Client: The target is a DUF2147 domain-containing protein from Sphingomonadales: MQKQIRAVALTMLAGAAIAAAPAPAKAEESKASDPILGVWQNPAGTIEVKTQYCGRNLCGVVTEASPAAQADARRAGTDPLVGVHLLQNFVRVDTNAWSGTAFVPDMNVHVAAHISMIDADHLKISGCELGGLICKSQDWTKVR

The starting minibinder is: NNFMTPEEIRELVMKIVRAMEFLVHWDGKLDEDALNQFRRLLEILKPNPSYREILEAMLEVFKEQGIPEEFIRVVEEALAEA

A model of the two together, with the target as the first chain:
Amino acid sequence: MQKQIRAVALTMLAGAAIAAAPAPAKAEESKASDPILGVWQNPAGTIEVKTQYCGRNLCGVVTEASPAAQADARRAGTDPLVGVHLLQNFVRVDTNAWSGTAFVPDMNVHVAAHISMIDADHLKISGCELGGLICKSQDWTKVR
Amino acid sequence: NNFMTPEEIRELVMKIVRAMEFLVHWDGKLDEDALNQFRRLLEILKPNPSYREILEAMLEVFKEQGIPEEFIRVVEEALAEA
């Protein structure tokens, strides 16, 4: 008898409105097929990072880390290491290239970084200092 | 005629220290590529009127911060020529 119960039109099922958001589904599907997305391992085999989109930007989250890598991060103030955003705010700057920020846990610093996709299973990740005058790179391999 | 103040030199040297620490850390090894990048950095600095003062500050700070001896020797060689 309550009007509120009729307003069970709370049928907010209207939540139904929700059904009207098919676009997100497409975006998700599109992201899932992007070759930059996956789980990547560093050359030393001590860390695995899952790449994903954090909004419009590419990010990378630590999913696995060796005991030694976790200990080094902990000594520098990062505990736990798993779940940390190692790659932050990467913006696509070319077909197979992104620019953003890398967090280096065992130094507790952020550095400007660049990602180049060499092929579907290989990334080159470069960190640079002094406005790009000093750079080093690593070749990362897709493991999943 | 465009000499740097001591404060500007310190700021520059501390940025260079961070870059050298990064180079050492990235591979876990000091390699010839890292040394060559550092030598090129010094060539870029060489025209600076304060070049000698920058090298002197680097030498002092590198020793204090525990920068590897290989970089320190490059600075010592550059000072001998400056």
């Amino acid at each position: 008898m309550q009007k509120q119960i009729r307003a069970v039109a709370l049928t907010m099922l209207a939540g139904a409105a929700i059904a009207a958001a098919p676009a997100p589904a497409k975006a998700e599907e599109s992201k899932a097929s992007d070759p930059i997305l996956g789980v990547w391992q560093n050359p030393a085999g001590t860390i695995e990072v899952k790449t994903q989109y954090c909004g419009r930007n590419l990010c990378g989250v630590v999913t696995e880390a060796s005991p030694a890598a976790q200990a080094d991060a902990r000594r520098a103030g990062t505990d736990p290491l798993v779940g940390v955003h190692l790659l932050q705010n990467f913006v696509r700057v070319d077909t197979n290239a992104w620019s953003g920020t890398a967090f280096v846990p065992d130094m507790n610093v952020h550095v400007a970084a660049h990602i180049s996709m060499i092929d579907a299973d290989h990334l080159k990740i470069s960190g640079c200092e002094l406005g790009g005058l000093i750079c080093k790179s690593q070749d990362w391999t897709k493991v999943r | 005629n465009n000499f740097m103040t001591p404060e500007e030199i310190r700021e520059l040297v501390m940025k260079i220290v961070r870059a050298m620490e990064f180079l050492v850390h990235w591979d876990g090894k000091l390699d010839e590529d890292a040394l060559n990048q550092f030598r090129r950095l010094l060539e870029i600095l060489k025209p600076n009127p304060s070049y000698r003062e920058i090298l002197e500050a680097m030498l002092e700070v590198f020793k204090e911060q525990g920068i590897p001896e290989e970089f320190i020797r490059v600075v010592e060689e550059a000072l001998a020529e400056a």

Where do they meet?

Consultant: The binder's first two helices lie against the target's strands and loops, around residues 102–111 and 125–138. Lower numbers refer to the binder unless I say otherwise. All structures and binding changes here are computed predictions, not observations.

Client: The first trial puts aspartate in place of Ala34. What happens?

Consultant: Predicted affinity rises sharply. Ala34, in helix 2, has no lasting target contact, whereas aspartate forms a salt bridge with the target's Lys136. That pairing probably drives the gain, although Asp31 loses its own bridge to the lysine. This design becomes the incumbent, the best so far and the base for further substitutions.

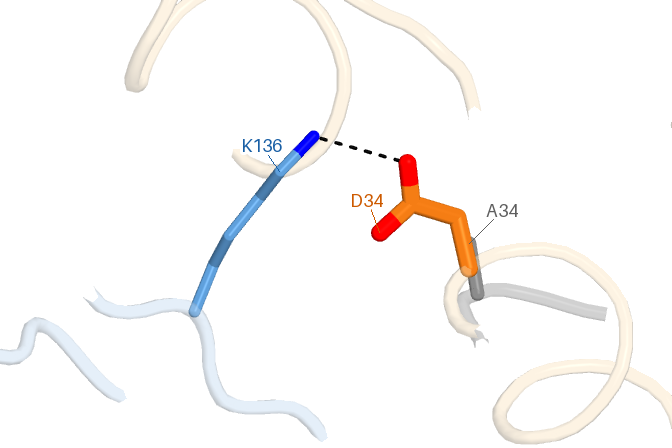
Aspartate in place of Ala34 near Lys136, with the old side chain gray, the new one orange and target residues blue. The close-ups each come from a single predicted structure, whose polar contacts are dashed; the description keeps to bonds found in a majority of the models.

Client: What about isoleucine in place of Gln37, with phenylalanine in place of Leu41?

Consultant: The pair is expected to reduce affinity. Phe41 extends its packing from Leu130 to Leu133 and Ile134, but Ile37 cannot keep glutamine's hydrogen bond to the Cys135 backbone. That loss may outweigh the added packing, though this trial cannot separate the two substitutions.

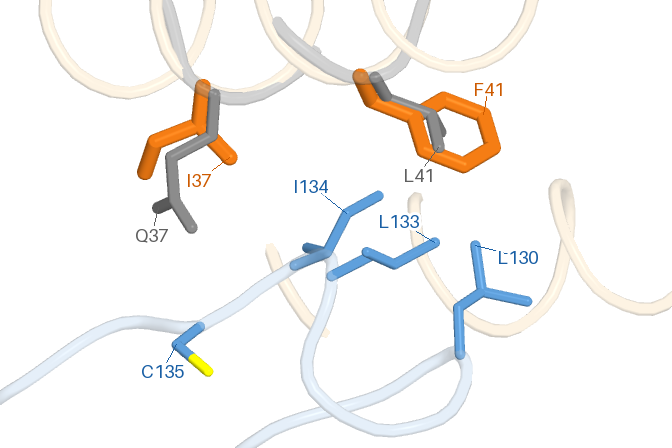
Isoleucine in place of Gln37 and phenylalanine in place of Leu41 near Leu130, Leu133, Ile134 and Cys135, with the old binder laid onto the new pose.

Client: And alanine in place of His25?

Consultant: Predicted affinity rises, making this the incumbent. His25, in helix 1, hydrogen-bonds to Asp106 and touches Met107; alanine keeps only the Met107 contact. The contacts don't explain the gain, but that hydrogen bond appears dispensable.

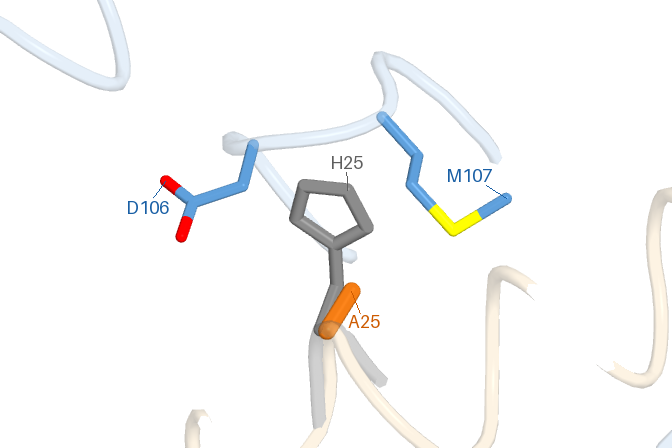
Alanine in place of His25, beside Asp106 and Met107.

Client: Glutamate in place of Met14?

Consultant: Predicted affinity is essentially unchanged, so the incumbent stays. Neither side chain at this helix 1 position makes sustained contact with the target.

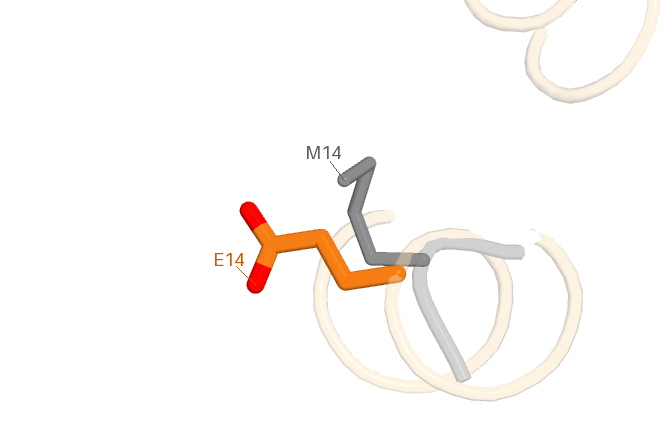
Glutamate in place of Met14, with no target residue close enough to draw.

Client: How about phenylalanine in place of Trp26, plus serine in place of Asn48?

Consultant: Together they are expected to reduce affinity greatly. Trp26 spreads across Ala102, Val104 and Ile125 through Gly127, and hydrogen-bonds to the Lys136 backbone. Phenylalanine, smaller and lacking a ring NH, loses these, though it still touches Lys136 through Gln138 and meets the target's Leu10. Loop position 48 is off the interface either way, so losing tryptophan is the likelier cause.

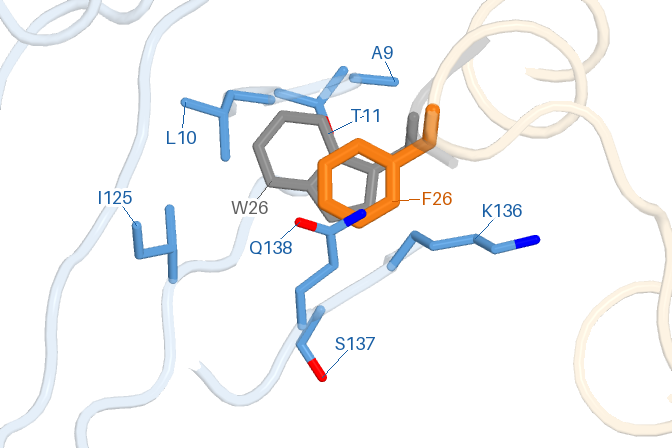
Phenylalanine in place of Trp26 near the target's Leu10, Ile125 and Lys136 through Gln138, with the old binder laid onto the new pose.

Client: What does isoleucine in place of Gln37 do alone?

Consultant: Predicted affinity falls steeply. Isoleucine still rests against Ile134, but the hydrogen bond to Cys135 goes, and Ala19 and Met20 lose touch with Ile134. A hydrocarbon side chain cannot satisfy a strand's polar backbone, which plausibly accounts for the cost.

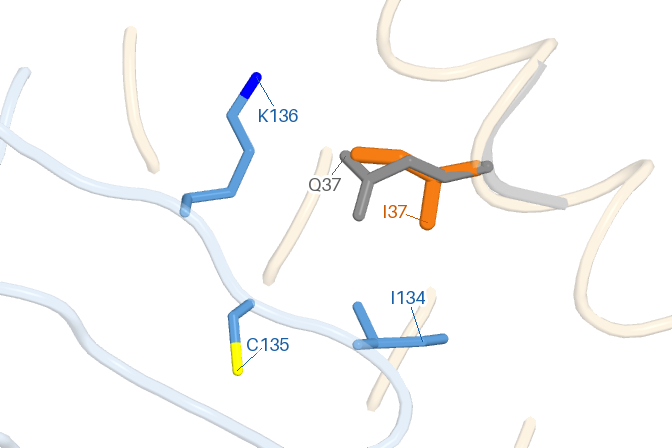
Isoleucine in place of Gln37 near Ile134 and Cys135, with the old binder laid onto the new pose.

Client: Tryptophan in place of Leu23?

Consultant: Here predicted affinity falls a long way. Tryptophan keeps leucine's contacts with Ile134 and Lys136 and even adds a hydrogen bond to the Cys135 backbone. However, Ala19 and Met20 come away from Ile134, suggesting that the bulky ring disturbs how helix 1 sits.

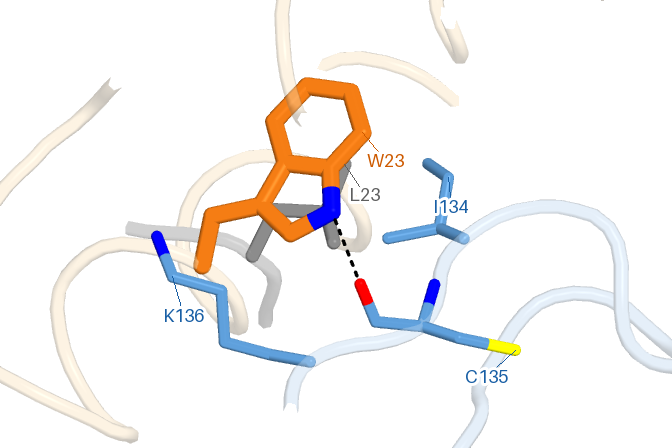
Tryptophan in place of Leu23, beside Ile134, Cys135 and Lys136.

Client: And leucine in place of Ala19?

Consultant: That is expected to reduce affinity markedly. Ala19 nestles against Glu129, Leu130 and Ile134. With leucine the binder shifts, and positions 19 and 41 both lose Leu130. There seems to be room for only a small side chain.

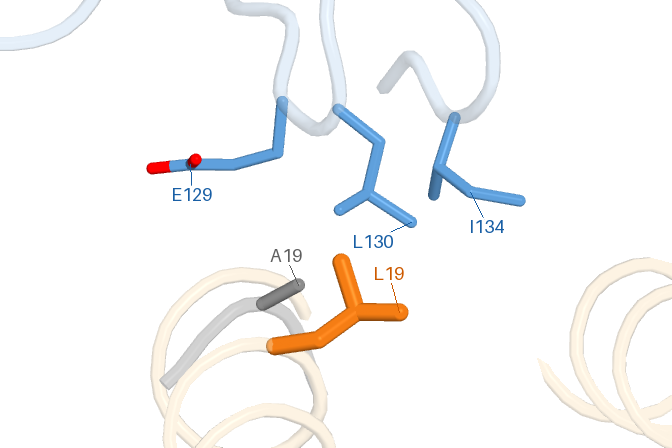
Leucine in place of Ala19, near Glu129, Leu130 and Ile134.

Client: What of valine in place of Leu23?

Consultant: Predicted affinity falls. The shorter valine only grazes Ile134 and Lys136, and leucine's backbone hydrogen bond to Lys136 disappears. Taken with tryptophan, this suggests that fit matters here beyond simple hydrophobicity.

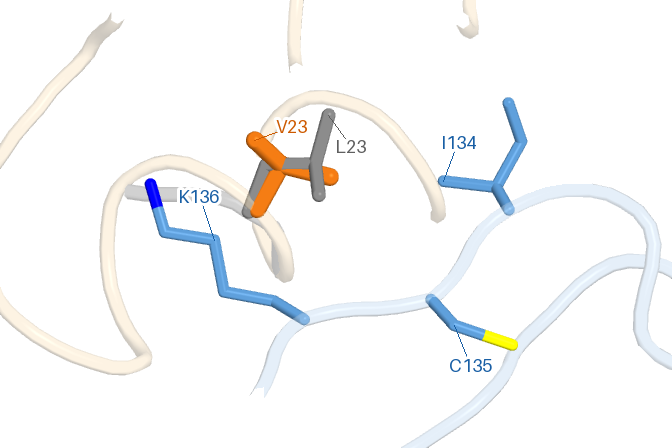
Valine in place of Leu23, beside Ile134, Cys135 and Lys136.

Client: Leucine in place of Asp27?

Consultant: Predicted affinity falls drastically, and the binder has no reliable placement. Asp27, in helix 1, touches Gln138 and forms a salt bridge with Lys136. Leucine cannot pair with that charge, which is the probable reason.

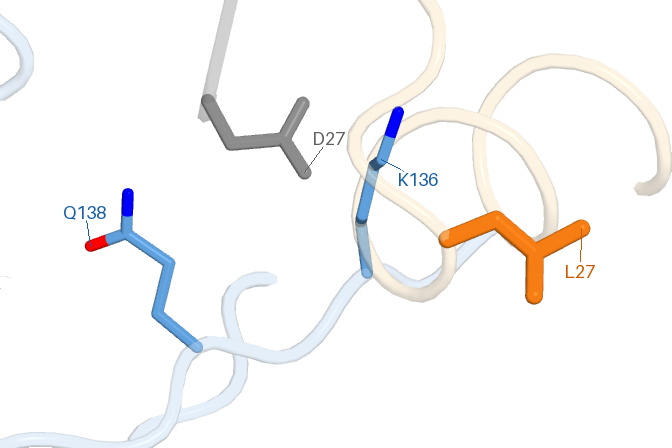
Leucine in place of Asp27 near Lys136 and Gln138, with the variant laid onto the earlier design's pose.

Client: Suppose we have arginine in place of Glu21 and isoleucine in place of Met58?

Consultant: The combination is expected to enhance affinity, and both carry forward into the new incumbent. Arg21 touches Met107 as glutamate does, and position 58, in helix 3, stays off the interface. The new contacts come from Arg18, which now lies against Val109 and Glu129 and hydrogen-bonds to the His110 backbone. Removing Glu21 might free Arg18 to face the target, but neither substitution is tested alone.

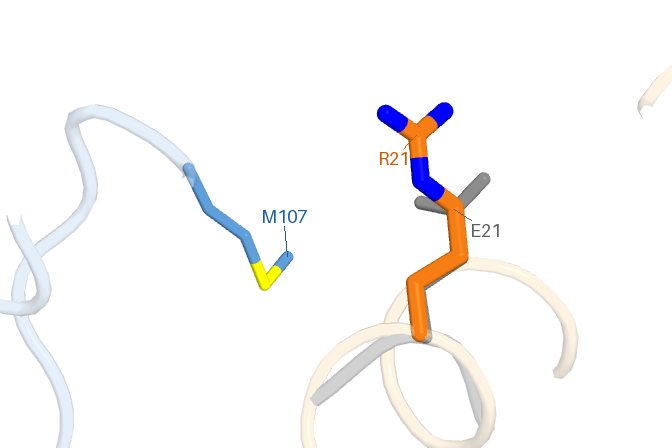
Arginine in place of Glu21, beside Met107.

Client: Arginine in place of Lys15, with threonine in place of Leu23?

Consultant: Predicted affinity falls heavily. Position 15 only brushes Leu130 either way. Threonine keeps the backbone hydrogen bond to Lys136 but loses leucine's packing against Ile134 and Lys136. Given the valine result, this short, polar side chain is the main suspect.

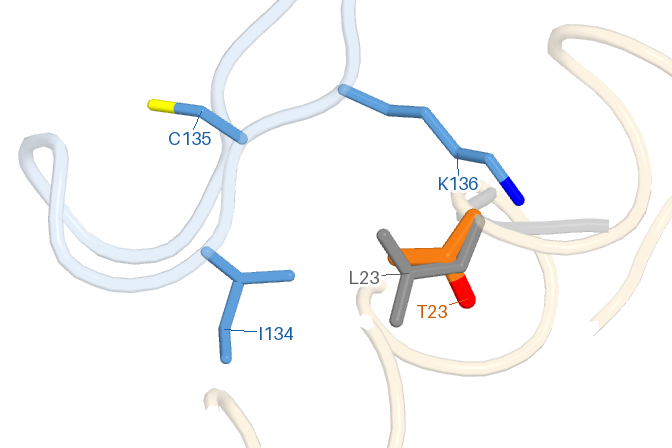
Threonine in place of Leu23, beside Ile134, Cys135 and Lys136.

Client: And glutamine in place of Ala19?

Consultant: It is expected to reduce affinity severely, and no trustworthy binding arrangement emerges. Alanine's methyl group sits against Leu130 and Ile134. Glutamine, like leucine, is probably too large, and it also brings a polar group to a nonpolar spot.

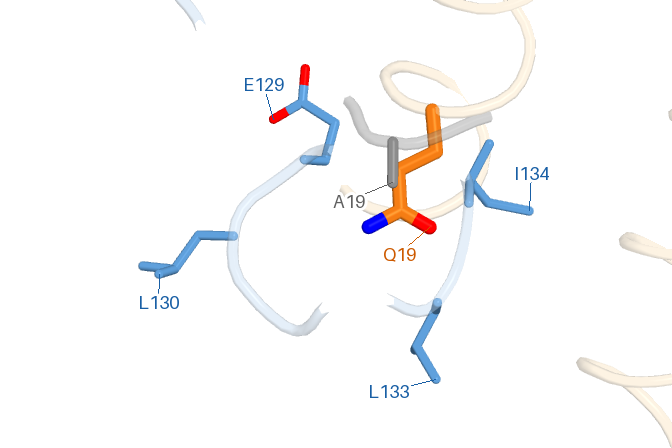
Glutamine in place of Ala19, near Glu129, Leu130, Leu133 and Ile134.

Client: How do serine in place of Met20 and glutamate in place of Gln37 fare?

Consultant: Predicted affinity falls. Serine gives up methionine's contact with Ile134, while Glu37 retains both the Ile134 contact and the hydrogen bond to Cys135. Either the lost packing or the new negative charge could be responsible.

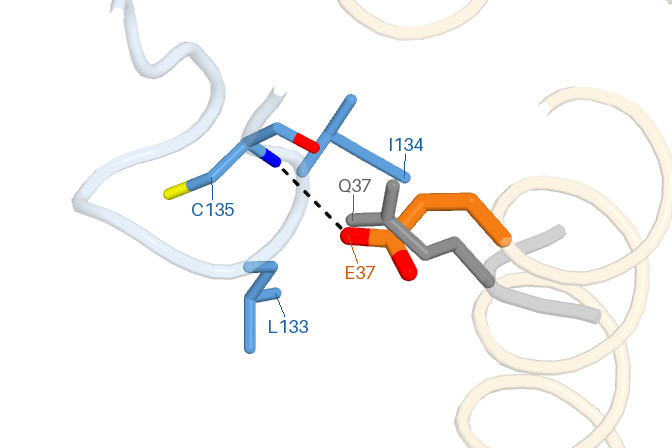
Glutamate in place of Gln37, near Leu133, Ile134 and Cys135.

Client: Threonine in place of Gln37?

Consultant: Predicted affinity falls sharply. Threonine touches Ile134 but, like isoleucine, makes no hydrogen bond to Cys135. Its hydroxyl is presumably too close to the helix to reach, so polarity alone seems insufficient.

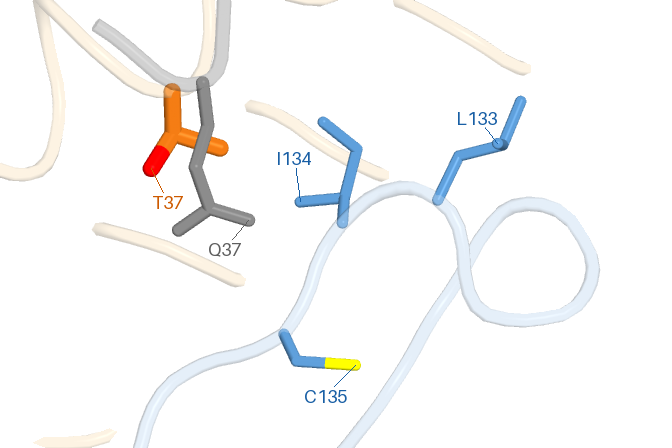
Threonine in place of Gln37, near Leu133, Ile134 and Cys135.

Client: What about proline in place of Arg18, with isoleucine in place of Leu41?

Consultant: These are expected to reduce affinity greatly, leaving the binder's position uncertain. Proline removes Arg18's salt bridge with Glu129 and its hydrogen bond to His110, and may kink helix 1. Isoleucine could also alter the fit against Leu130, so the blame cannot be divided.

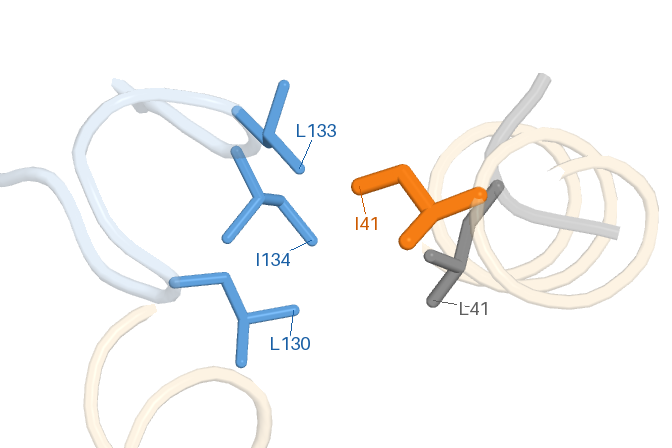
Isoleucine in place of Leu41, near Leu130, Leu133 and Ile134.

Client: Which design comes out best overall?

Consultant: The incumbent carrying Arg21, Ala25, Asp34 and Ile58. Its predicted affinity is far above the starting design's, and its interface is modelled with confidence: NNFMTPEEIRELVMKIVRAMRFLVAWDGKLDEDDLNQFRRLLEILKPNPSYREILEAILEVFKEQGIPEEFIRVVEEALAEA

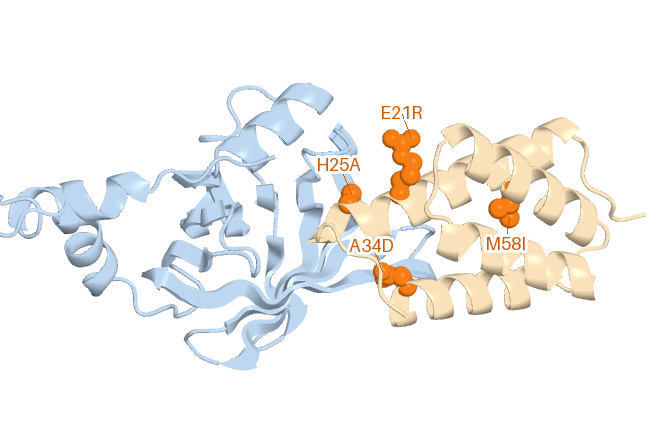
The final complex, with the target pale blue, the binder pale orange and the side chains that differ from the start as orange spheres.

Client: So what does this target want from a binder?

Consultant: The predictions favor aspartates at 27 and 34 to pair with Lys136, and glutamine at 37 to reach the Cys135 backbone. Around Leu130 and Ile134 they favor closely fitted nonpolar side chains: a small alanine at 19 and leucine at 23. Trp26 covers the strands and Arg18 engages Glu129 and His110, though both are changed only in paired substitutions. Phe22 also packs broadly but is untested, and alanine suffices at 25.

They argue against enlarging 19, making 23 bulkier or shorter, removing the charge at 27, or putting isoleucine or threonine at 37. Shrinking Trp26 or placing proline at 18 also looks risky.